The target is a GNAT family N-acetyltransferase from Nectriaceae.

Target sequence: MDVKKTSDSTTLKLRTHRPGDMGFITYRHAVIYVQDYGLPSCFERDVGRIAADFLDTYDPDMERCWIAERDGNFLGSIALVKHKDVENTAMIRLLLVEREARGLGLGTKLVQQCVEFAKEAGYKQIRLWTLTQLTTARRLYKNAGFEILRTEPQDAWGGVPKEEWGLCLYEL

Starting minibinder: MTKEELLKRVDSLINLIEGAGFKNLAAEAALMRRAEELWVGLFDDKISNDEVYERSKELLADIEAEMAQ

This is the structural model for those sequences.
Amino acid sequence: MDVKKTSDSTTLKLRTHRPGDMGFITYRHAVIYVQDYGLPSCFERDVGRIAADFLDTYDPDMERCWIAERDGNFLGSIALVKHKDVENTAMIRLLLVEREARGLGLGTKLVQQCVEFAKEAGYKQIRLWTLTQLTTARRLYKNAGFEILRTEPQDAWGGVPKEEWGLCLYEL
Amino acid sequence: MTKEELLKRVDSLINLIEGAGFKNLAAEAALMRRAEELWVGLFDDKISNDEVYERSKELLADIEAEMAQ
Repeated sequence: MDVKKTSDSTTLKLRTHRPGDMGFITYRHAVIYVQDYGLPSCFERDVGRIAADFLDTYDPDMERCWIAERDGNFLGSIALVKHKDVENTAMIRLLLVEREARGLGLGTKLVQQCVEFAKEAGYKQIRLWTLTQLTTARRLYKNAGFEILRTEPQDAWGGVPKEEWGLCLYEL
Repeated sequence: MTKEELLKRVDSLINLIEGAGFKNLAAEAALMRRAEELWVGLFDDKISNDEVYERSKELLADIEAEMAQ
């Protein structure tokens, strides 16, 4: 993201991923969601797999990871990837917003960035999965116009149900 | 108030907590937890509209009291 204001050296900046970012994103998910929030350790494993898969099959024309920073400090991330099974469909992955970035509207900006990129890349819809207990994420997606498509039980992350959300890009 | 209006009301409280710059981080976390409980309770139809409205008024008062510190 090119910053437009010269007087705002502390303004949020968005950049694409670099070596080390997937490891850092995984680390931050583990601290926030496993260590502090109390999700089981397999959550970190699964985030690590998502991050590794992103790198393994990365297509820069159709996929993107954004890192949000201020003064070189990581404040959040989001990734948009291809859906493995549904044609013309993108998936949101790896959304994270640091506590110190609350009040900056960063979550909204990151989701908007994903939606804009998905439209430009030609996707017809965006899907995502989240846990029903992750209120901040659910609120962000609801406010961005996503709708719940289904809720499924799952055993891994402490048995917390997961929700699939979706946004149709060309019926809006 | 409708469910949708109340969700926007609780959203506004969450935004206020996030933007207030509280010095007492434990108090901020407790206020945020209360706001999030209202939001999810309303969204999932676990808390009635009337209860959400009443608790949101109490929450706003507590947010304002903490901002004054």

However plausible they look, the structures and binding effects described here are all computed predictions, not measurements.

Compared with the starting design, the Lys23Glu variant is predicted to bind about the same. Position 23 sits in a loop of the binder, and neither lysine nor glutamate makes a steady contact with the target from there. That is probably why even a reversal of charge goes unnoticed. The starting design remains the current lead.

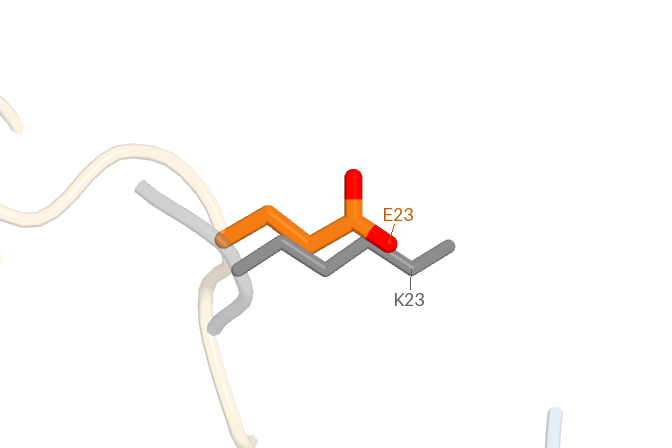
Lys23Glu, with no target residue near enough to draw; close-ups show the old side chain in gray, the new one in orange and target residues in blue. Throughout, dashed lines are the polar contacts of just the one model drawn; the description keeps to bonds found in a majority of the models.

The binder with Leu25Arg and Glu28Asp, both in helix 2, is predicted to outbind the current lead. Leu25 only grazes the target's Arg99, whereas the new arginine lies against it, despite bringing two positive charges close together. At position 28, glutamate forms a salt bridge with Arg99 alone, and the shorter aspartate pairs with both Arg99 and the target's Arg102.

An acid shared between two arginines could well offset the repulsion from Arg25, but the replacements arrive together, so neither can take the credit. Both are carried forward.

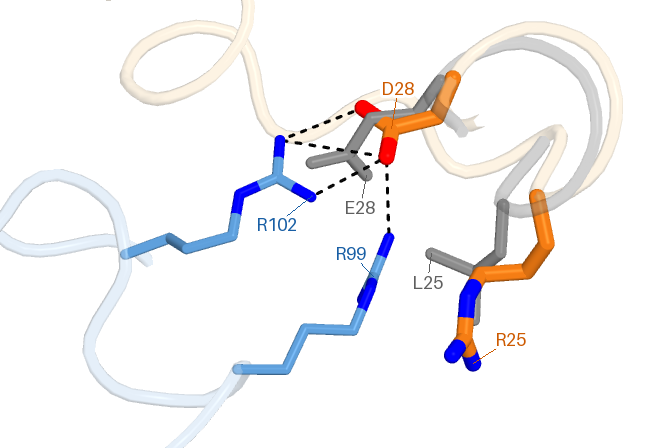
Leu25Arg and Glu28Asp beside the target's Arg99 and Arg102.

Ile14Tyr weakens predicted binding to the target. Isoleucine at this position in the binder's helix 1 rests against the target's Arg139, and so does tyrosine. With the same partner before and after, the contacts don't explain the loss. The current lead keeps Ile14.

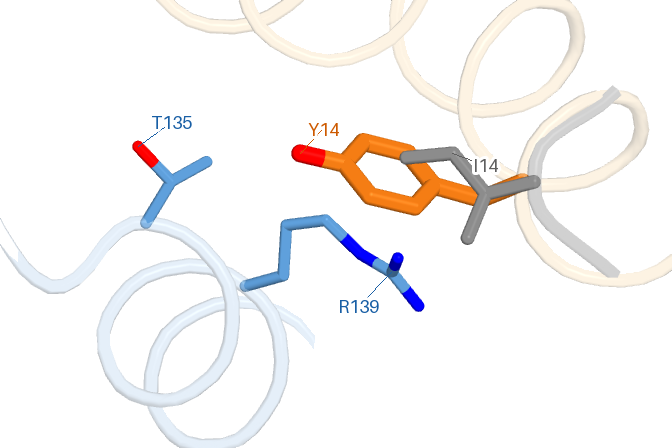
Ile14Tyr with the target's Thr135 and Arg139.

Engineered into the current lead, Glu18Ser and Phe43Tyr greatly loosen predicted binding. In the lead, Glu18 on helix 1 lies against the target's Arg102, while Phe43 on helix 2 nestles among the target's Arg138, Lys142, Ile148 and Trp165. The variant has no reliable modelled placement on the target, so its contacts can't be read.

Serine gives up both reach and negative charge beside an arginine, and tyrosine brings a polar hydroxyl to a partly hydrophobic patch. Either could be costly, and neither is kept.

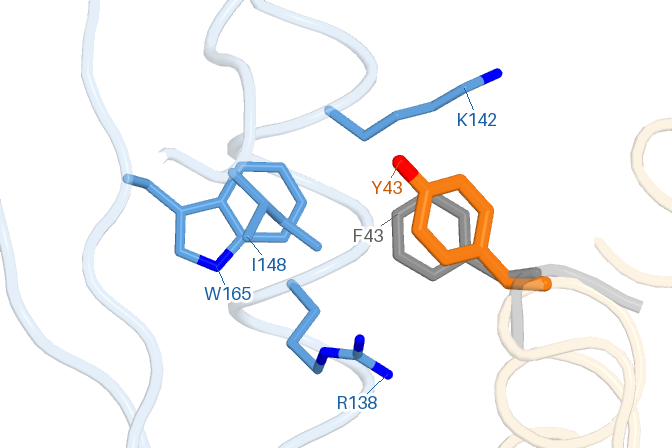
Phe43Tyr with the target's Arg138, Lys142, Ile148 and Trp165.

Set against the current lead, the Val40Asn variant is expected to bind tighter. Valine, on the binder's helix 2, simply leans on the target's Thr135. Asparagine keeps that contact and adds hydrogen bonds to Thr135, Arg138 and the backbone of Thr132, all on the target. Elsewhere, the binder's Trp39 picks up a contact with Thr135, and its Asp11 loses a hydrogen bond to the target's Asn143.

The likely lesson is that this part of the target offers polar groups that valine cannot use, while a small amide can both donate and accept hydrogen bonds. Asn40 joins the lead.

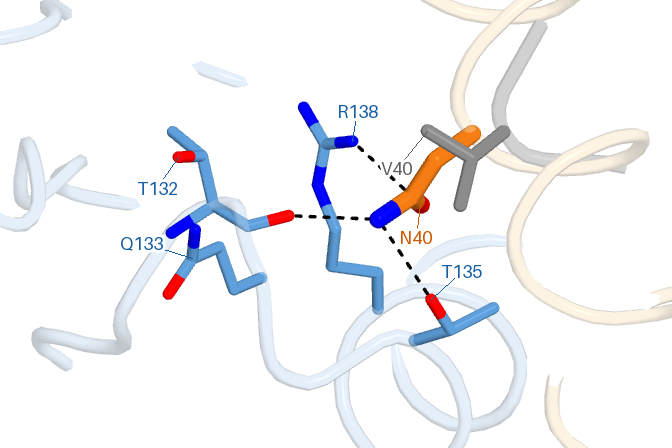
Val40Asn with the target's Thr132, Gln133, Thr135 and Arg138.

The binder with Glu18Thr and Glu36His falls far short of the current lead in predicted binding. Threonine at position 18 still touches the target's Arg102. On helix 2, histidine retains Glu36's contact with the target's Thr135 but not its hydrogen bond to Thr136.

That missing bond may matter, as may the removal of two negative charges from a binder facing an arginine-rich surface. The blame can't be divided between the replacements, and both glutamates stay.

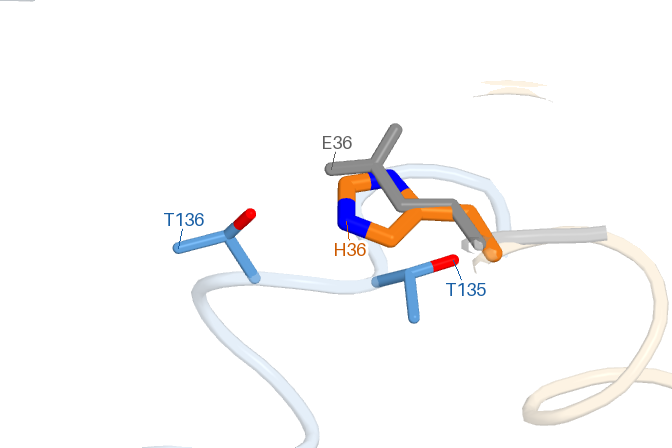
Glu36His with the target's Thr135 and Thr136.

Together, Glu4Lys and Glu18Arg sharply weaken predicted binding to the target. In the current lead, Glu4 on helix 1 forms a salt bridge with the target's Lys142, and Glu18 rests against Arg102. No dependable bound arrangement emerges for the variant. Each replacement puts a positive side chain where an acid faced a positive target residue, so repulsion is a reasonable guess, at either site or both. The lead is unchanged.

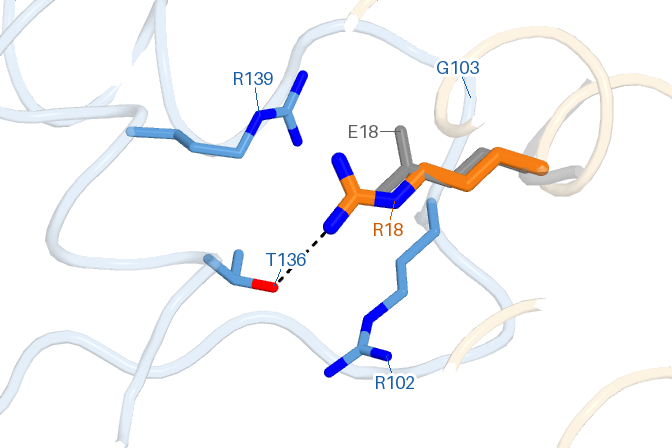
Glu18Arg with the target's Arg102, Gly103, Thr136 and Arg139.

Introduced into the current lead, Phe43Trp loosens modelled binding. The binder's phenylalanine touches the target's Arg138, Lys142, Ile148 and Trp165, but tryptophan holds on to only Lys142 and Ile148. The larger ring apparently can't settle into the same space.

Tyrosine here was also part of a losing variant, which fits the idea that this patch suits a plain phenyl ring without extra bulk or polar groups. Phe43 stays.

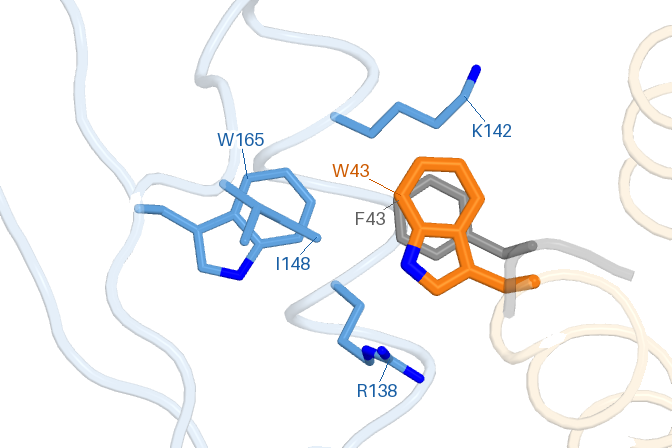
Phe43Trp with the target's Arg138, Lys142, Ile148 and Trp165.

Next to the current lead, the Ile14Phe variant is predicted to bind tighter. Like isoleucine, phenylalanine lies against the target's Arg139. Around it, the binder's Asp11 regains its hydrogen bond to the target's Asn143, while Glu36 loses its own to Thr136.

An aromatic face can pair well with arginine, but that can't be the whole story, since tyrosine did worse than isoleucine here. Perhaps the ring helps and the hydroxyl is unwelcome, although tyrosine was tried before Asn40 was in place and the contacts don't settle the matter. Phe14 is carried forward.

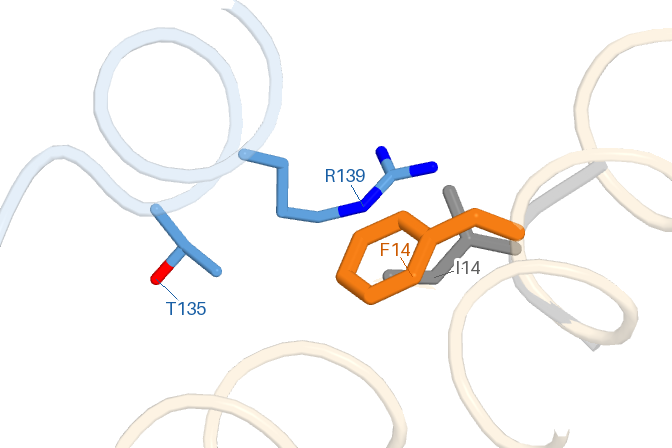
Ile14Phe with the target's Thr135 and Arg139.

The binder with Glu36Ser and Trp39His is predicted to underperform the current lead by a wide margin. Serine keeps position 36 in touch with the target's Thr135. Trp39, also on helix 2, spreads across the target's Thr135, Arg138, Arg139 and Lys142, whereas the smaller histidine reaches only Thr135 and Arg139. The binder's Phe14 gains a contact with Thr135, which evidently doesn't compensate.

Tryptophan's broad ring looks well suited to covering long arginine and lysine side chains, so losing it is a plausible cause. The lost charge at position 36 may contribute too. Neither replacement is adopted.

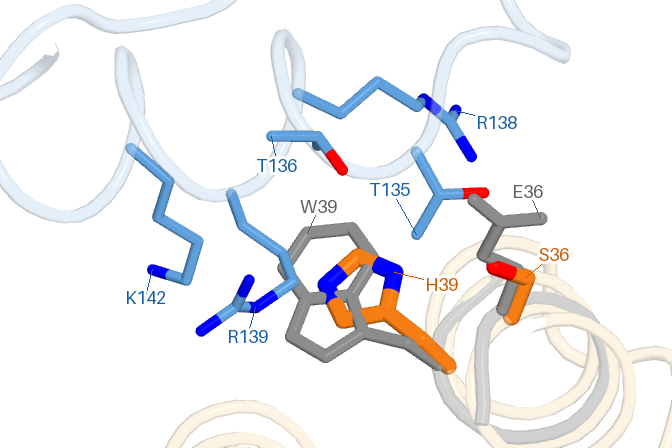
Glu36Ser and Trp39His with the target's Thr135, Thr136, Arg138, Arg139 and Lys142.

Glu4Val and Asp28Leu greatly weaken computed binding to the target. Glu4's salt bridge with the target's Lys142 disappears, and valine finds no lasting contact in its place. Asp28's salt bridges with the target's Arg99 and Arg102 go as well, leaving a leucine that just brushes Arg99.

Hydrophobic side chains seem to be poor substitutes for these charge pairs, though the cost of each replacement is unknown. The current lead keeps both acids.

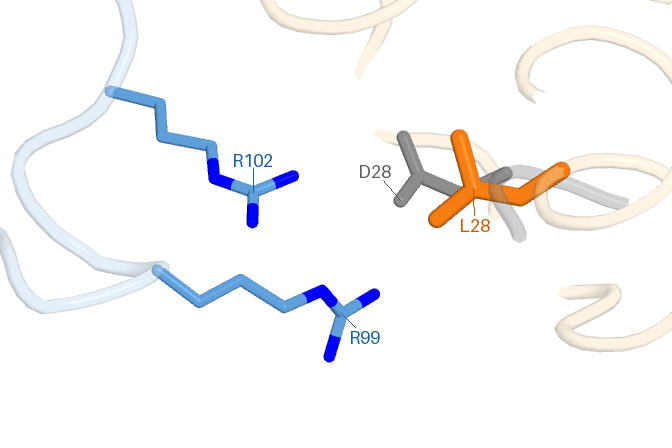
Asp28Leu with the target's Arg99 and Arg102.

Built into the current lead, Asn15His leaves predicted binding about where it was. Asparagine and histidine at this helix 1 position each make only a glancing contact with the target's Arg139. The site appears to lie on the fringe of the interface, with little to gain or lose from this swap. Asn15 stays.

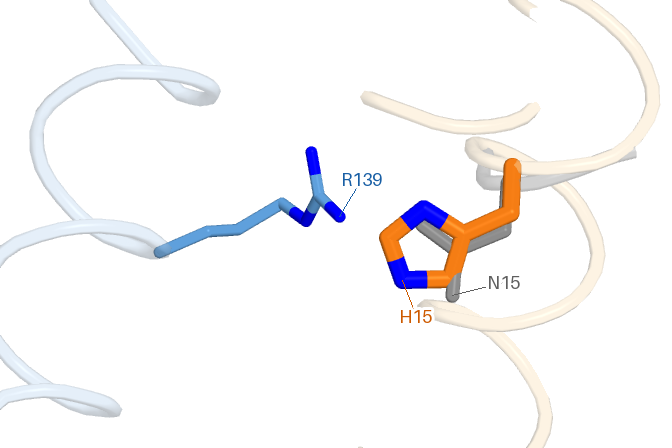
Asn15His near the target's Arg139.

Compared with the current lead, the variant carrying Asp11Ala and Phe14Ile is expected to bind far more weakly. Asp11, on helix 1, forms a salt bridge with the target's Arg139 and a hydrogen bond with Asn143. Alanine can make neither and scarcely reaches Arg139, while isoleucine at position 14 still rests against that arginine.

Going back to isoleucine undoes an earlier gain, which probably accounts for part of the drop. Its size suggests that losing the aspartate hurts as well. Both replacements are dropped.

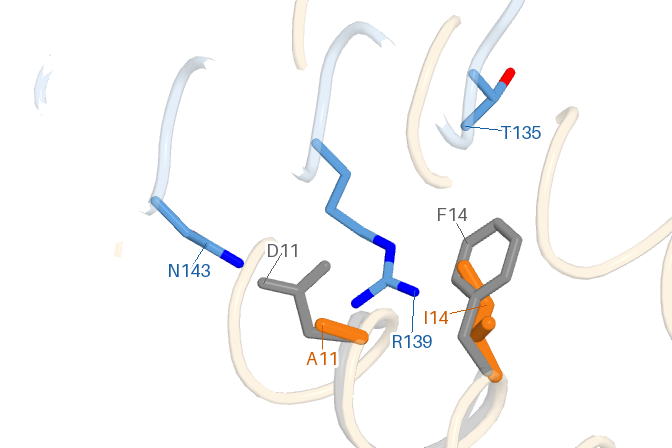
Asp11Ala and Phe14Ile with the target's Thr135, Arg139 and Asn143.

The binder with Asp11His is predicted to trail far behind the current lead. Aspartate's links to the target's Arg139 and Asn143 have no readable counterpart, because the variant can't be placed on the target with confidence. This time the change at position 11 stands alone, so the loss belongs to it. Histidine is bulkier and lacks the negative charge, making it a presumably poor partner for Arg139. Asp11 is retained.

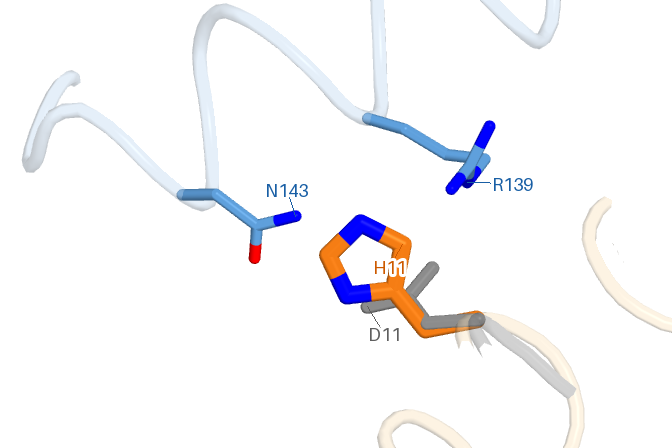
Asp11His, with the variant overlaid on the earlier design's pose, beside the target's Arg139 and Asn143.

Asp11Glu leaves predicted binding to the target essentially unchanged. Glutamate preserves both the salt bridge with the target's Arg139 and the hydrogen bond to Asn143, and its longer side chain also lies along Arg139. The binder's Glu18 gains a salt bridge to the same arginine, yet the added contacts bring no clear benefit.

Read alongside alanine and histidine, this suggests that position 11 needs a carboxylate and tolerates either length. The current lead keeps its aspartate.

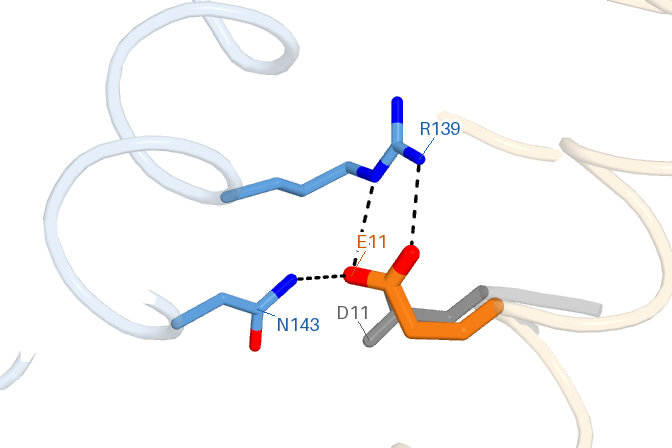
Asp11Glu with the target's Arg139 and Asn143.

The best design overall carries Ile14Phe, Leu25Arg, Glu28Asp and Val40Asn. It is predicted to bind far better than the starting design, and its interface is modelled with confidence.

Final minibinder: MTKEELLKRVDSLFNLIEGAGFKNRAADAALMRRAEELWNGLFDDKISNDEVYERSKELLADIEAEMAQ

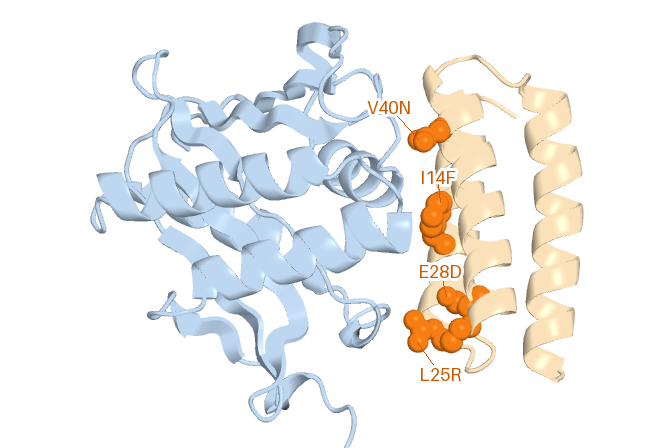
The whole final complex, with the target in pale blue, the binder in pale orange and the side chains that differ from the start as orange spheres.

The target presents a surface rich in arginine and lysine, and the predictions favor a binder that meets it with acids and aromatic rings. The clearest case for an acid is binder position 11, where aspartate or glutamate engages the target's Arg139 and Asn143. The binder's Asp28 pairs with Arg99 and Arg102, with Arg25 accepted alongside, and its Glu4 pairs with Lys142. Those acids look worth keeping, as do Glu18 and Glu36, though all four were only ever changed in combinations. The binder's Asp44 also forms a salt bridge with the target's Arg138, but was never varied.

For packing, the predictions favor phenylalanine at binder position 14 against Arg139, tryptophan at 39 across Thr135, Arg138, Arg139 and Lys142, and phenylalanine at 43 by Ile148 and Trp165. Position 40 does better with a small amide that hydrogen-bonds to the target's Thr132, Thr135 and Arg138. Positions 15 and 23 appear to offer some freedom.

What the predictions disfavor is turning the interface acids neutral or positive, and treating aromatic rings as interchangeable. Tyrosine at 14 and tryptophan at 43 each lower predicted binding on their own, and histidine at 39 and tyrosine at 43 each appear in a variant that fares far worse.